# Side-chain replacements in a minibinder against a Fimbriiglobus ruber monooxygenase

The target was the antibiotic biosynthesis monooxygenase of Fimbriiglobus ruber.

Target sequence: MFVSGITATAEDGSIVGQGDPDAKATQALKNIEVDRHLDSHACHAEVIRYKIAEGWEPAFEDAYRQAQTYLAKLPHCLGYELTRCLKESNRYVLLIRWESVDGHMKGFRGSPAFQPFVALIAPFFKQIEEMEHYEPTGIELTKAA

Starting binder sequence: STKEILAELLESLAEAIAAVRKLKRRYRRRNGGGSDSSIEKALERMEERIEELMDAVIDEMES

Computed backbone of the complex, before any changes:
Amino acid sequence: MFVSGITATAEDGSIVGQGDPDAKATQALKNIEVDRHLDSHACHAEVIRYKIAEGWEPAFEDAYRQAQTYLAKLPHCLGYELTRCLKESNRYVLLIRWESVDGHMKGFRGSPAFQPFVALIAPFFKQIEEMEHYEPTGIELTKAA
Amino acid sequence: STKEILAELLESLAEAIAAVRKLKRRYRRRNGGGSDSSIEKALERMEERIEELMDAVIDEMES
């Protein structure tokens, strides 16, 4: 989906669909559906922070480079990003955006992709410092080239 | 399958160790790093035990 209809609020501060009755009605229905299913069906971000043992950073990144294939093809995974801390290069943040709690819990964990994904990352699970789930606020922007 | 159950268990253990580490950070901030309470010692033992369980699950997944 292109950004124009959804990001209209980002450019001029107006609410999405504020000049187009059909888009406004569609967005309102989506907002209502999200509110009704916030705990079980709403989008959410999974944030995992790692502190990787020094010297193991290349192996950790390689494990995720291989494991990302299982996320990339999963329809309920909306996106992911693994970032490395600039000041402490053995610290990482993984962000995974899930379409819904059911997509994460039933769609991924019940899929044939789950076990191979976990197996690749398993050696690093003890190095997880934090794991939290976040509700999107709608405040976001991605500027593409 | 058994490997799928082991993977699920390992992910559950990862959630548990993250929660334990969160509590450890909370108690260390409260005490400024100077007090060694019984709850802090229990959390350290719990963390060590969970790490041992994770090792066992990982070993079983690789066998």
């Amino acid at each position: 989906m292109f950004v124009s209809g959804i990001t209209a609020t980002a450019e001029d501060g107006s609410i999405v669909g504020q000049g187009d009755p059909d888009a406004k009605a569609t967005q309102a229905l989506k907002n209502i559906e999200v509110d009704r299913h916030l705990d079980s069906h709403a989008c959410h971000a999974e944030v995992i922070r790692y502190k990787i043992a020094e010297g193991w950073e290349p192996a950790f990144e390689d494990a995720y480079r291989q494991a990302q294939t299982y996320l990339a093809k999963l329809p309920h995974c909306l996106g992911y990003e693994l970032t490395r801390c600039l000041k402490e290069s053995n610290r990482y943040v993984l962000l995974i955006r899930w379409e819904s709690v059911d997509g994460h819990m039933k769609g991924f964990r019940g899929s044939p992709a789950f076990q191979p994904f976990v197996a690749l990352i398993a050696p690093f699970f003890k190095q997880i410092e934090e794991m939290e789930h976040y509700e999107p606020t709608g405040i976001e922007l991605t500027k593409a080239a | 399958s058994t490997k799928e159950i082991l993977a699920e268990l390992l992910e559950s253990l990862a959630e548990a160790i993250a929660a334990v580490r969160k509590l450890k950070r909370r108690y260390r901030r409260r005490n400024g790093g100077g007090s060694d309470s019984s709850i802090e010692k229990a959390l350290e033992r719990m963390e060590e035990r969970i790490e041992e369980l994770m090792d066992a699950v990982i070993d079983e997944m690789e066998s």

All structures were predicted, and every statement about binding rests on a computed assessment of them rather than on measurement.

## The first helix and the target's helical face

The first trial introduced E4N/L10F/E11M/M54Y into the starting binder. In its first helix, Glu4 touched the target's Gln115, Leu10 lay against Ala122 and Phe125, and Glu11 met Phe114 and formed a salt bridge with Arg109, close to the target's like-charged Glu46. Met54, in the second helix, touched the target's Phe125 and Lys126. The combination was predicted to diminish binding, and the starting design remained the baseline. The variant could not be placed reliably; two new aromatic rings may have crowded Phe125.

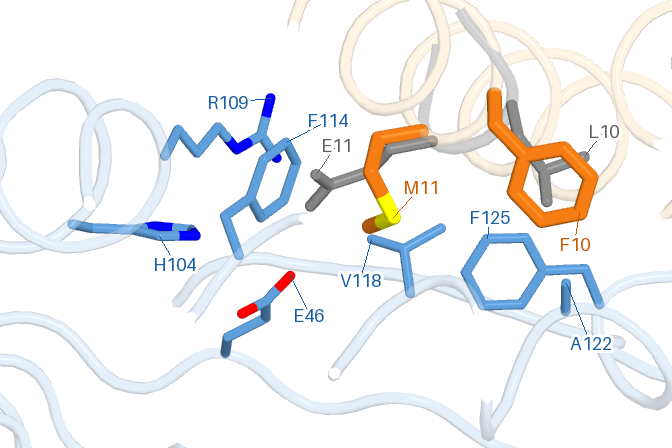
E11M and L10F near the target's Arg109, Phe114 and Phe125, with old side chains in gray, new ones in orange and target residues in blue. Dashes in these pictures mark polar contacts in a single prediction; the description keeps to bonds found in a majority of the models.

L10Y altered only the leucine facing the target's Ala122 and Phe125. Predicted binding was greatly diminished, and no dependable complex emerged. This nonpolar patch probably lacked room for a large ring with a polar hydroxyl.

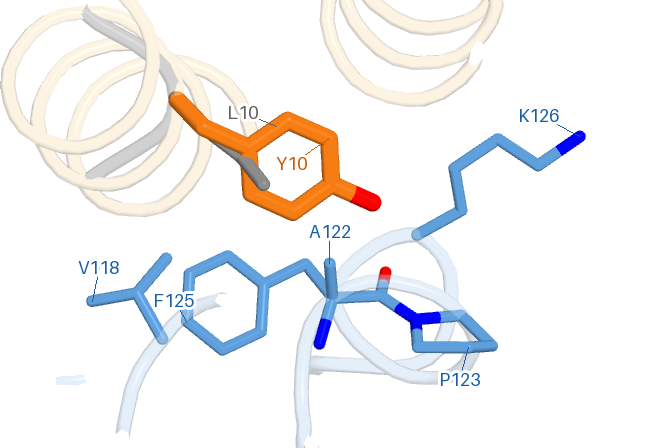
L10Y beside the target's Val118, Ala122 and Phe125.

S12D replaced a first-helix serine that had no consistent contact with the target. It was predicted to boost binding and entered the baseline. Asp12 formed a salt bridge with the target's Arg109, while the binder's Glu15 lost its own. Binder Glu8 also reached Arg109, and Glu11 gained a hydrogen bond to the target's His104. A carboxylate at position 12 seemed well placed to meet the arginine's positive charge.

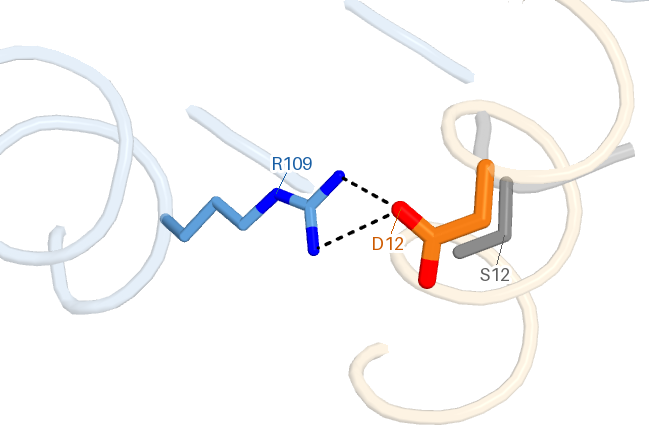
S12D and the target's Arg109.

A7R/L10K/D12W/K22R followed. Ala7 sat against the target's Phe114, Gln115 and Val118, and Leu10 against Val118, Ala122 and Phe125; Asp12 and Lys22 paired with the target's Arg109 and Glu132, respectively. The set was predicted to diminish binding sharply, leaving the binder's position uncertain. Long, charged side chains on a nonpolar surface and the removal of the Asp12 charge were both plausible causes.

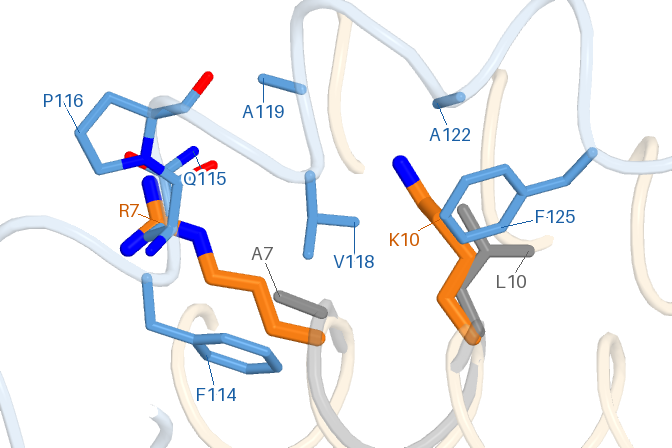
A7R and L10K facing the target's Phe114, Val118, Ala122 and Phe125.

## The target's strand and the periphery

In A14F/R21I/K22N/I58D, the original Ala14 touched the target's Phe125, Arg21 hydrogen-bonded to the backbone of Lys126 and Ile128, Lys22 paired with Glu132, and Ile58 rested on Ala122. Together the replacements were predicted to diminish binding severely, and gave no trustworthy arrangement. Isoleucine cannot supply arginine's side-chain hydrogen bonds, and aspartate suits an alanine surface poorly, but no single cause was isolated.

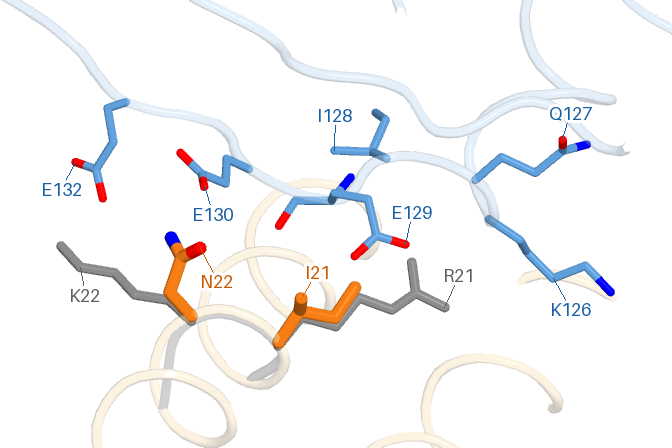
R21I and K22N alongside the target's Lys126, Ile128 and Glu132.

E4D shortened a glutamate that only grazed the target's Phe114 and Gln115. Predicted binding was essentially unchanged, so Glu4 stayed. The aspartate brushed the same residues, suggesting that this position contributed little.

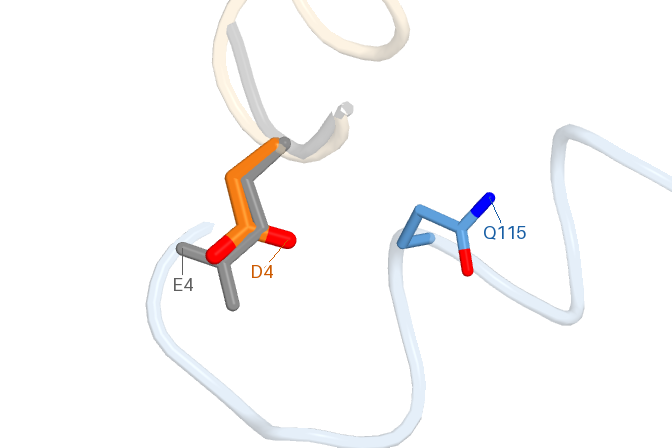
E4D near the target's Gln115.

K3T/D12E/E15M/A18K spanned much of the first helix, where Lys3 touched the target's Gln115, Asp12 paired with Arg109, Glu15 lay against Met131, and Ala18 met Glu130 and Met131. A steep drop in binding was predicted, with no reliable placement. Although lysine could in principle pair with Glu130, it may have been too long for the space that Ala18 occupied.

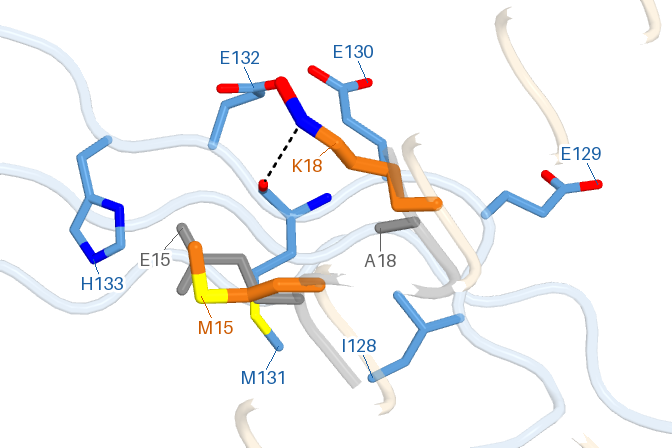
A18K and E15M beside the target's Glu130 and Met131.

E62N changed a residue near the end of the second helix that had no lasting target contact. It was predicted neither to boost nor to diminish binding and was not retained. Asn62 also stayed clear of the interface.

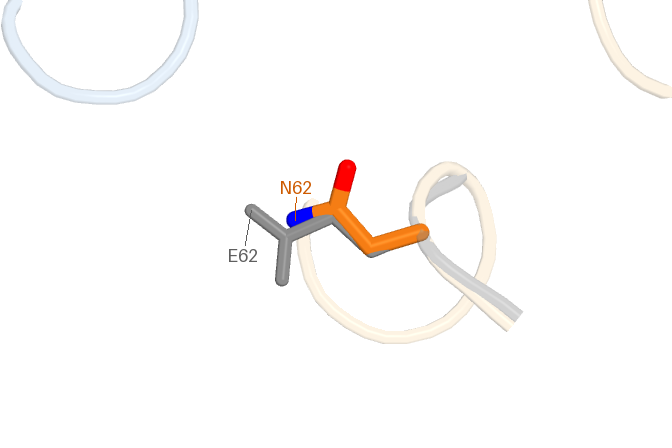
E62N, with no target residue close enough to be shown.

E8S replaced a glutamate lying against the target's Arg109 and Phe114. Binding was predicted to stay about level, and the baseline stood. Ser8 hydrogen-bonded to Arg109, including through its own backbone, but the binder's Glu11 lost its bonds to His104 and Arg109. Gains and losses may have cancelled.

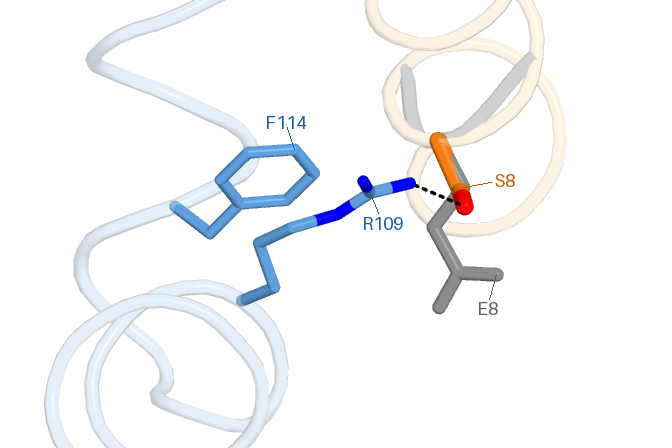
E8S with the target's Arg109 and Phe114.

## Around the target's Phe125 and the residues following it

M54I exchanged the second-helix methionine that touched the target's Phe125 and Lys126. The replacement was predicted to boost binding and was carried forward. Ile54 touched the same residues, so the contacts alone did not explain the gain. Its more rigid, branched side chain may have fitted this surface better.

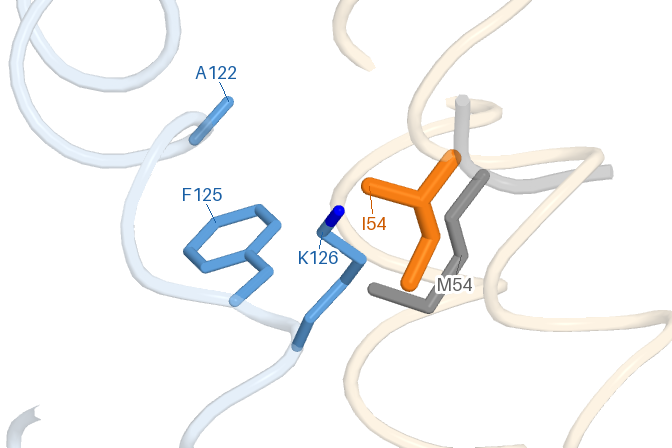
M54I against the target's Phe125 and Lys126.

The next trial combined K3L/L10I/A18L/E51D. Lys3 had touched the target's Gln115; Leu10, Val118, Ala122 and Phe125; Ala18, Glu130 and Met131; and Glu51, Lys126. This variant was predicted to diminish binding greatly and could not be positioned with confidence. Altered branching at position 10, extra bulk at 18 or shorter reach at 51 could each have contributed.

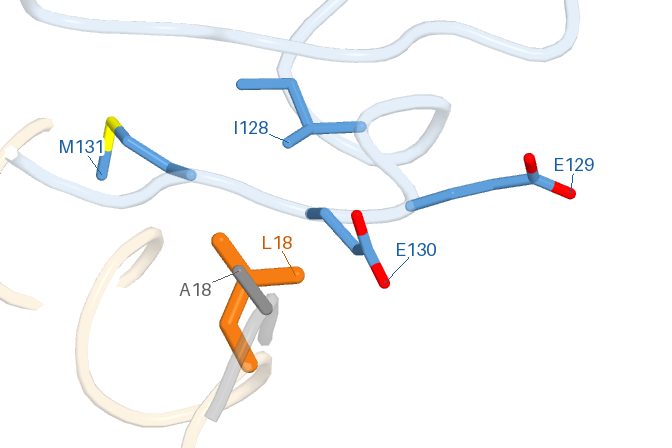
A18L facing the target's Glu130 and Met131.

E51D was then made alone, shortening the second-helix glutamate beside the target's Lys126. It too was predicted to diminish binding greatly, and so might have sufficed for the preceding result. Asp51 kept the contact and even gained a salt bridge to Lys126, but the binder's Leu10 parted from Ala122 and its Ile54 from Phe125. The shorter side chain may have drawn the binder into a poorer nonpolar fit.

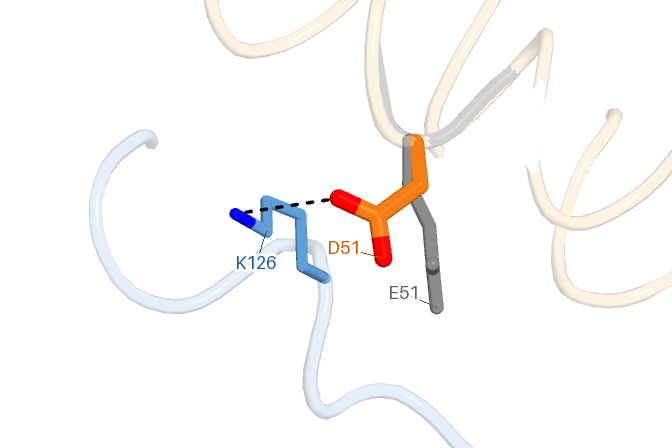
E51D and the target's Lys126.

A14E/A18K/R21K/R25H altered the alanines touching the target's Phe125 (Ala14) and Glu130 and Met131 (Ala18). It also replaced the arginines that hydrogen-bonded to the target backbone, Arg21 at Lys126 and Ile128, and Arg25 at Glu129. Predicted binding fell heavily, and no credible complex was obtained. Charges in close-fitting sites were a possible cause, as was the loss of arginine's reach and hydrogen-bonding capacity.

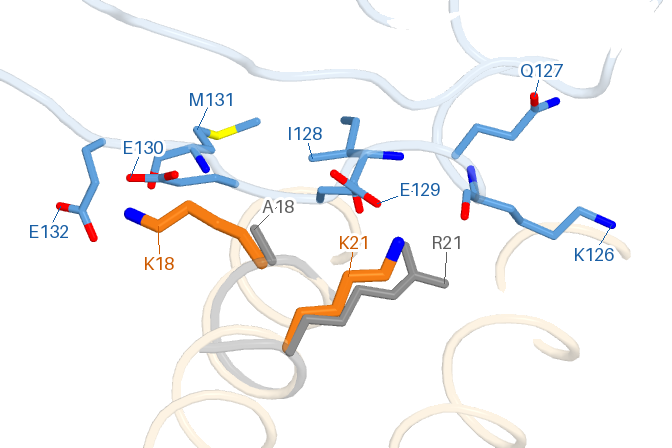
A18K and R21K along the target's Lys126, Ile128, Glu130 and Met131.

I58L rearranged the branching of the side chain resting on the target's Ala122. No appreciable change in binding was predicted, and Ile58 was kept. Leu58 additionally reached the target's Pro123, while the binder's Ile54 lost contact with Phe125, apparently an even exchange.

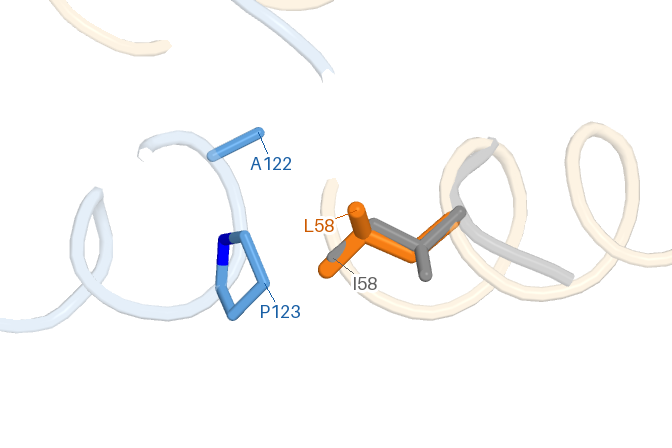
I58L beside the target's Ala122 and Pro123.

## The flanks of the interface

E8Q removed the charge from a residue that, in this baseline, touched the target's Phe114. The predicted effect was neutral, and the replacement was set aside. Gln8 kept that contact and hydrogen-bonded to the backbone of Arg109, a gain perhaps offset by the loss of binder Glu11's bond to His104.

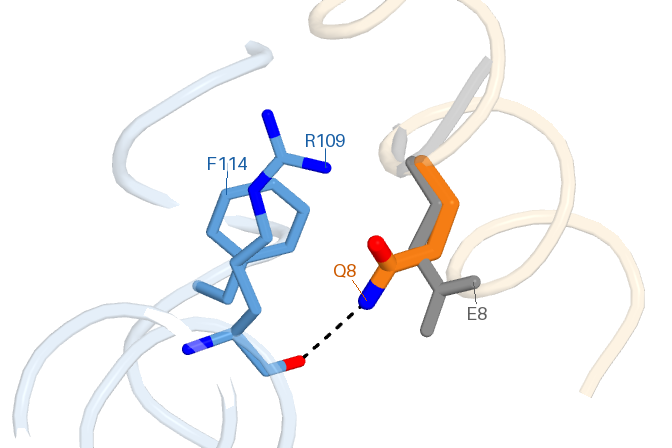
E8Q near the target's Arg109 and Phe114.

A18H enlarged only the alanine facing the target's Glu130 and Met131. This single replacement was predicted to diminish binding drastically, with no reliable complex. The helix probably approached the target's strand too closely to admit a ring, consistent with the earlier variants bearing lysine or leucine here.

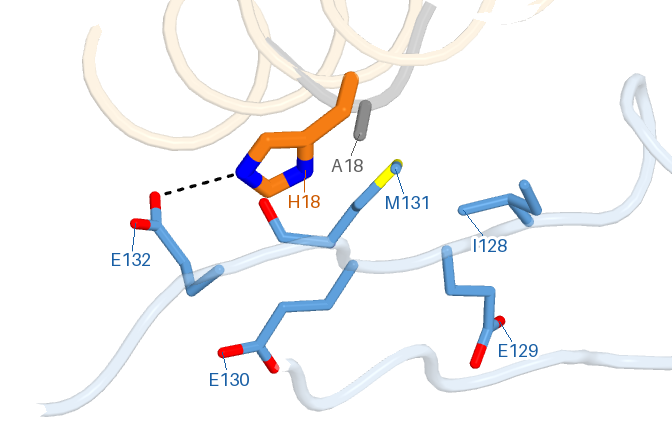
A18H against the target's Glu130 and Met131.

E8Q/E11A/E51M/M61H involved both helices. Glu8 touched the target's Phe114, as did Glu11, which also bonded to His104 and Arg109 while lying near the target's Glu46. Glu51 rested against the target's Lys126, and Met61 against Ala119. The set was predicted to boost binding, and all four replacements joined the baseline.

Gln8 hydrogen-bonded to the side chain and backbone of the target's Arg109, and binder Glu15 regained its salt bridge to that arginine. Gln8 and Ala11 both touched Phe114, Met51 preserved the Lys126 contact, and His61 added a hydrogen bond to Gln115 while still meeting Ala119. Relief of the repulsion from Glu46 may have helped, but no replacement could be credited individually, and E8Q alone had been neutral.

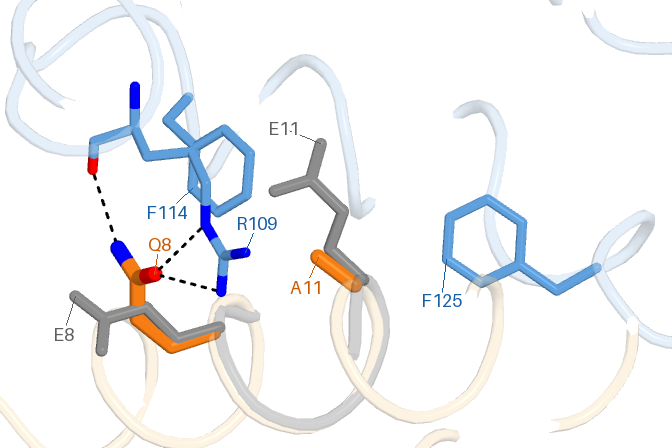
E11A and E8Q with the target's Arg109, Phe114 and Phe125.

D59E lengthened a second-helix aspartate with no persistent target contact. Predicted binding was practically unaffected, and Asp59 remained. The glutamate likewise failed to engage the target.

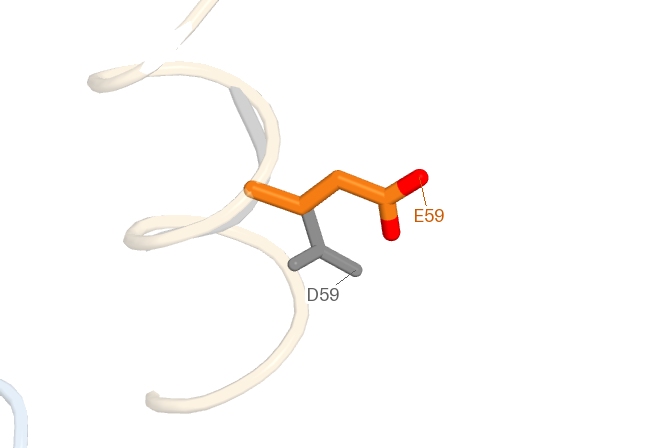
D59E, with no target residue near enough to be drawn.

## The interface as a whole

The best design carried E8Q/E11A/S12D/E51M/M54I/M61H. It was predicted to bind far better than the starting design, and its interface was modelled with confidence.

Final binder sequence: STKEILAQLLADLAEAIAAVRKLKRRYRRRNGGGSDSSIEKALERMEERIMELIDAVIDEHES

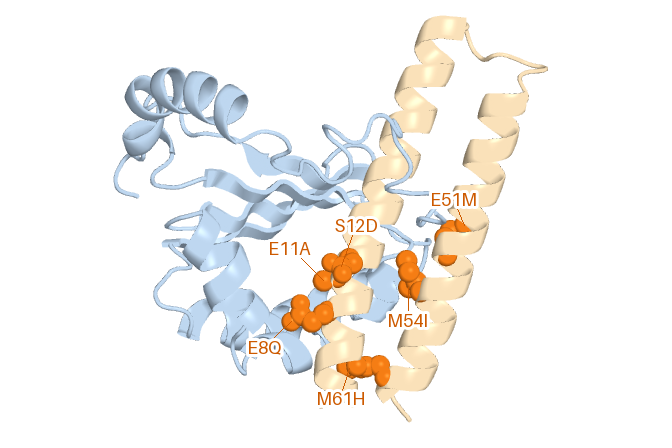
The final complex, with the target in pale blue, the binder in pale orange and side chains differing from the start as orange spheres.

The predictions favored a closely fitted nonpolar center over the target's Phe114, Val118, Ala122 and Phe125. The binder supplied it with alanine at positions 7, 11 and 14, leucine at 10, isoleucine at 54, and isoleucine or leucine at 58. Small Ala18 suited the close approach to the target's Glu130 and Met131.

Around this center, the favored design met the target's Arg109 with acidic Asp12 and Glu15 and with hydrogen bonds from Gln8. Its Arg21 and Arg25 bonded to the target backbone, and Lys22 paired with Glu132, although these basic residues were never varied singly. Binder Met51 and Asp55 flanked the target's Lys126, and Lys3 and His61 met Gln115. Positions 4, 59 and 62 were indifferent to the conservative replacements tried.

The predictions argued most directly against tyrosine at 10, histidine at 18 and aspartate at 51. Less certainly, because the evidence came from combined replacements, they disfavored charge or bulk at 7 and 14, and the removal of Arg21 or Arg25. An added salt bridge or hydrogen bond was no guarantee of stronger predicted binding when contacts elsewhere were lost.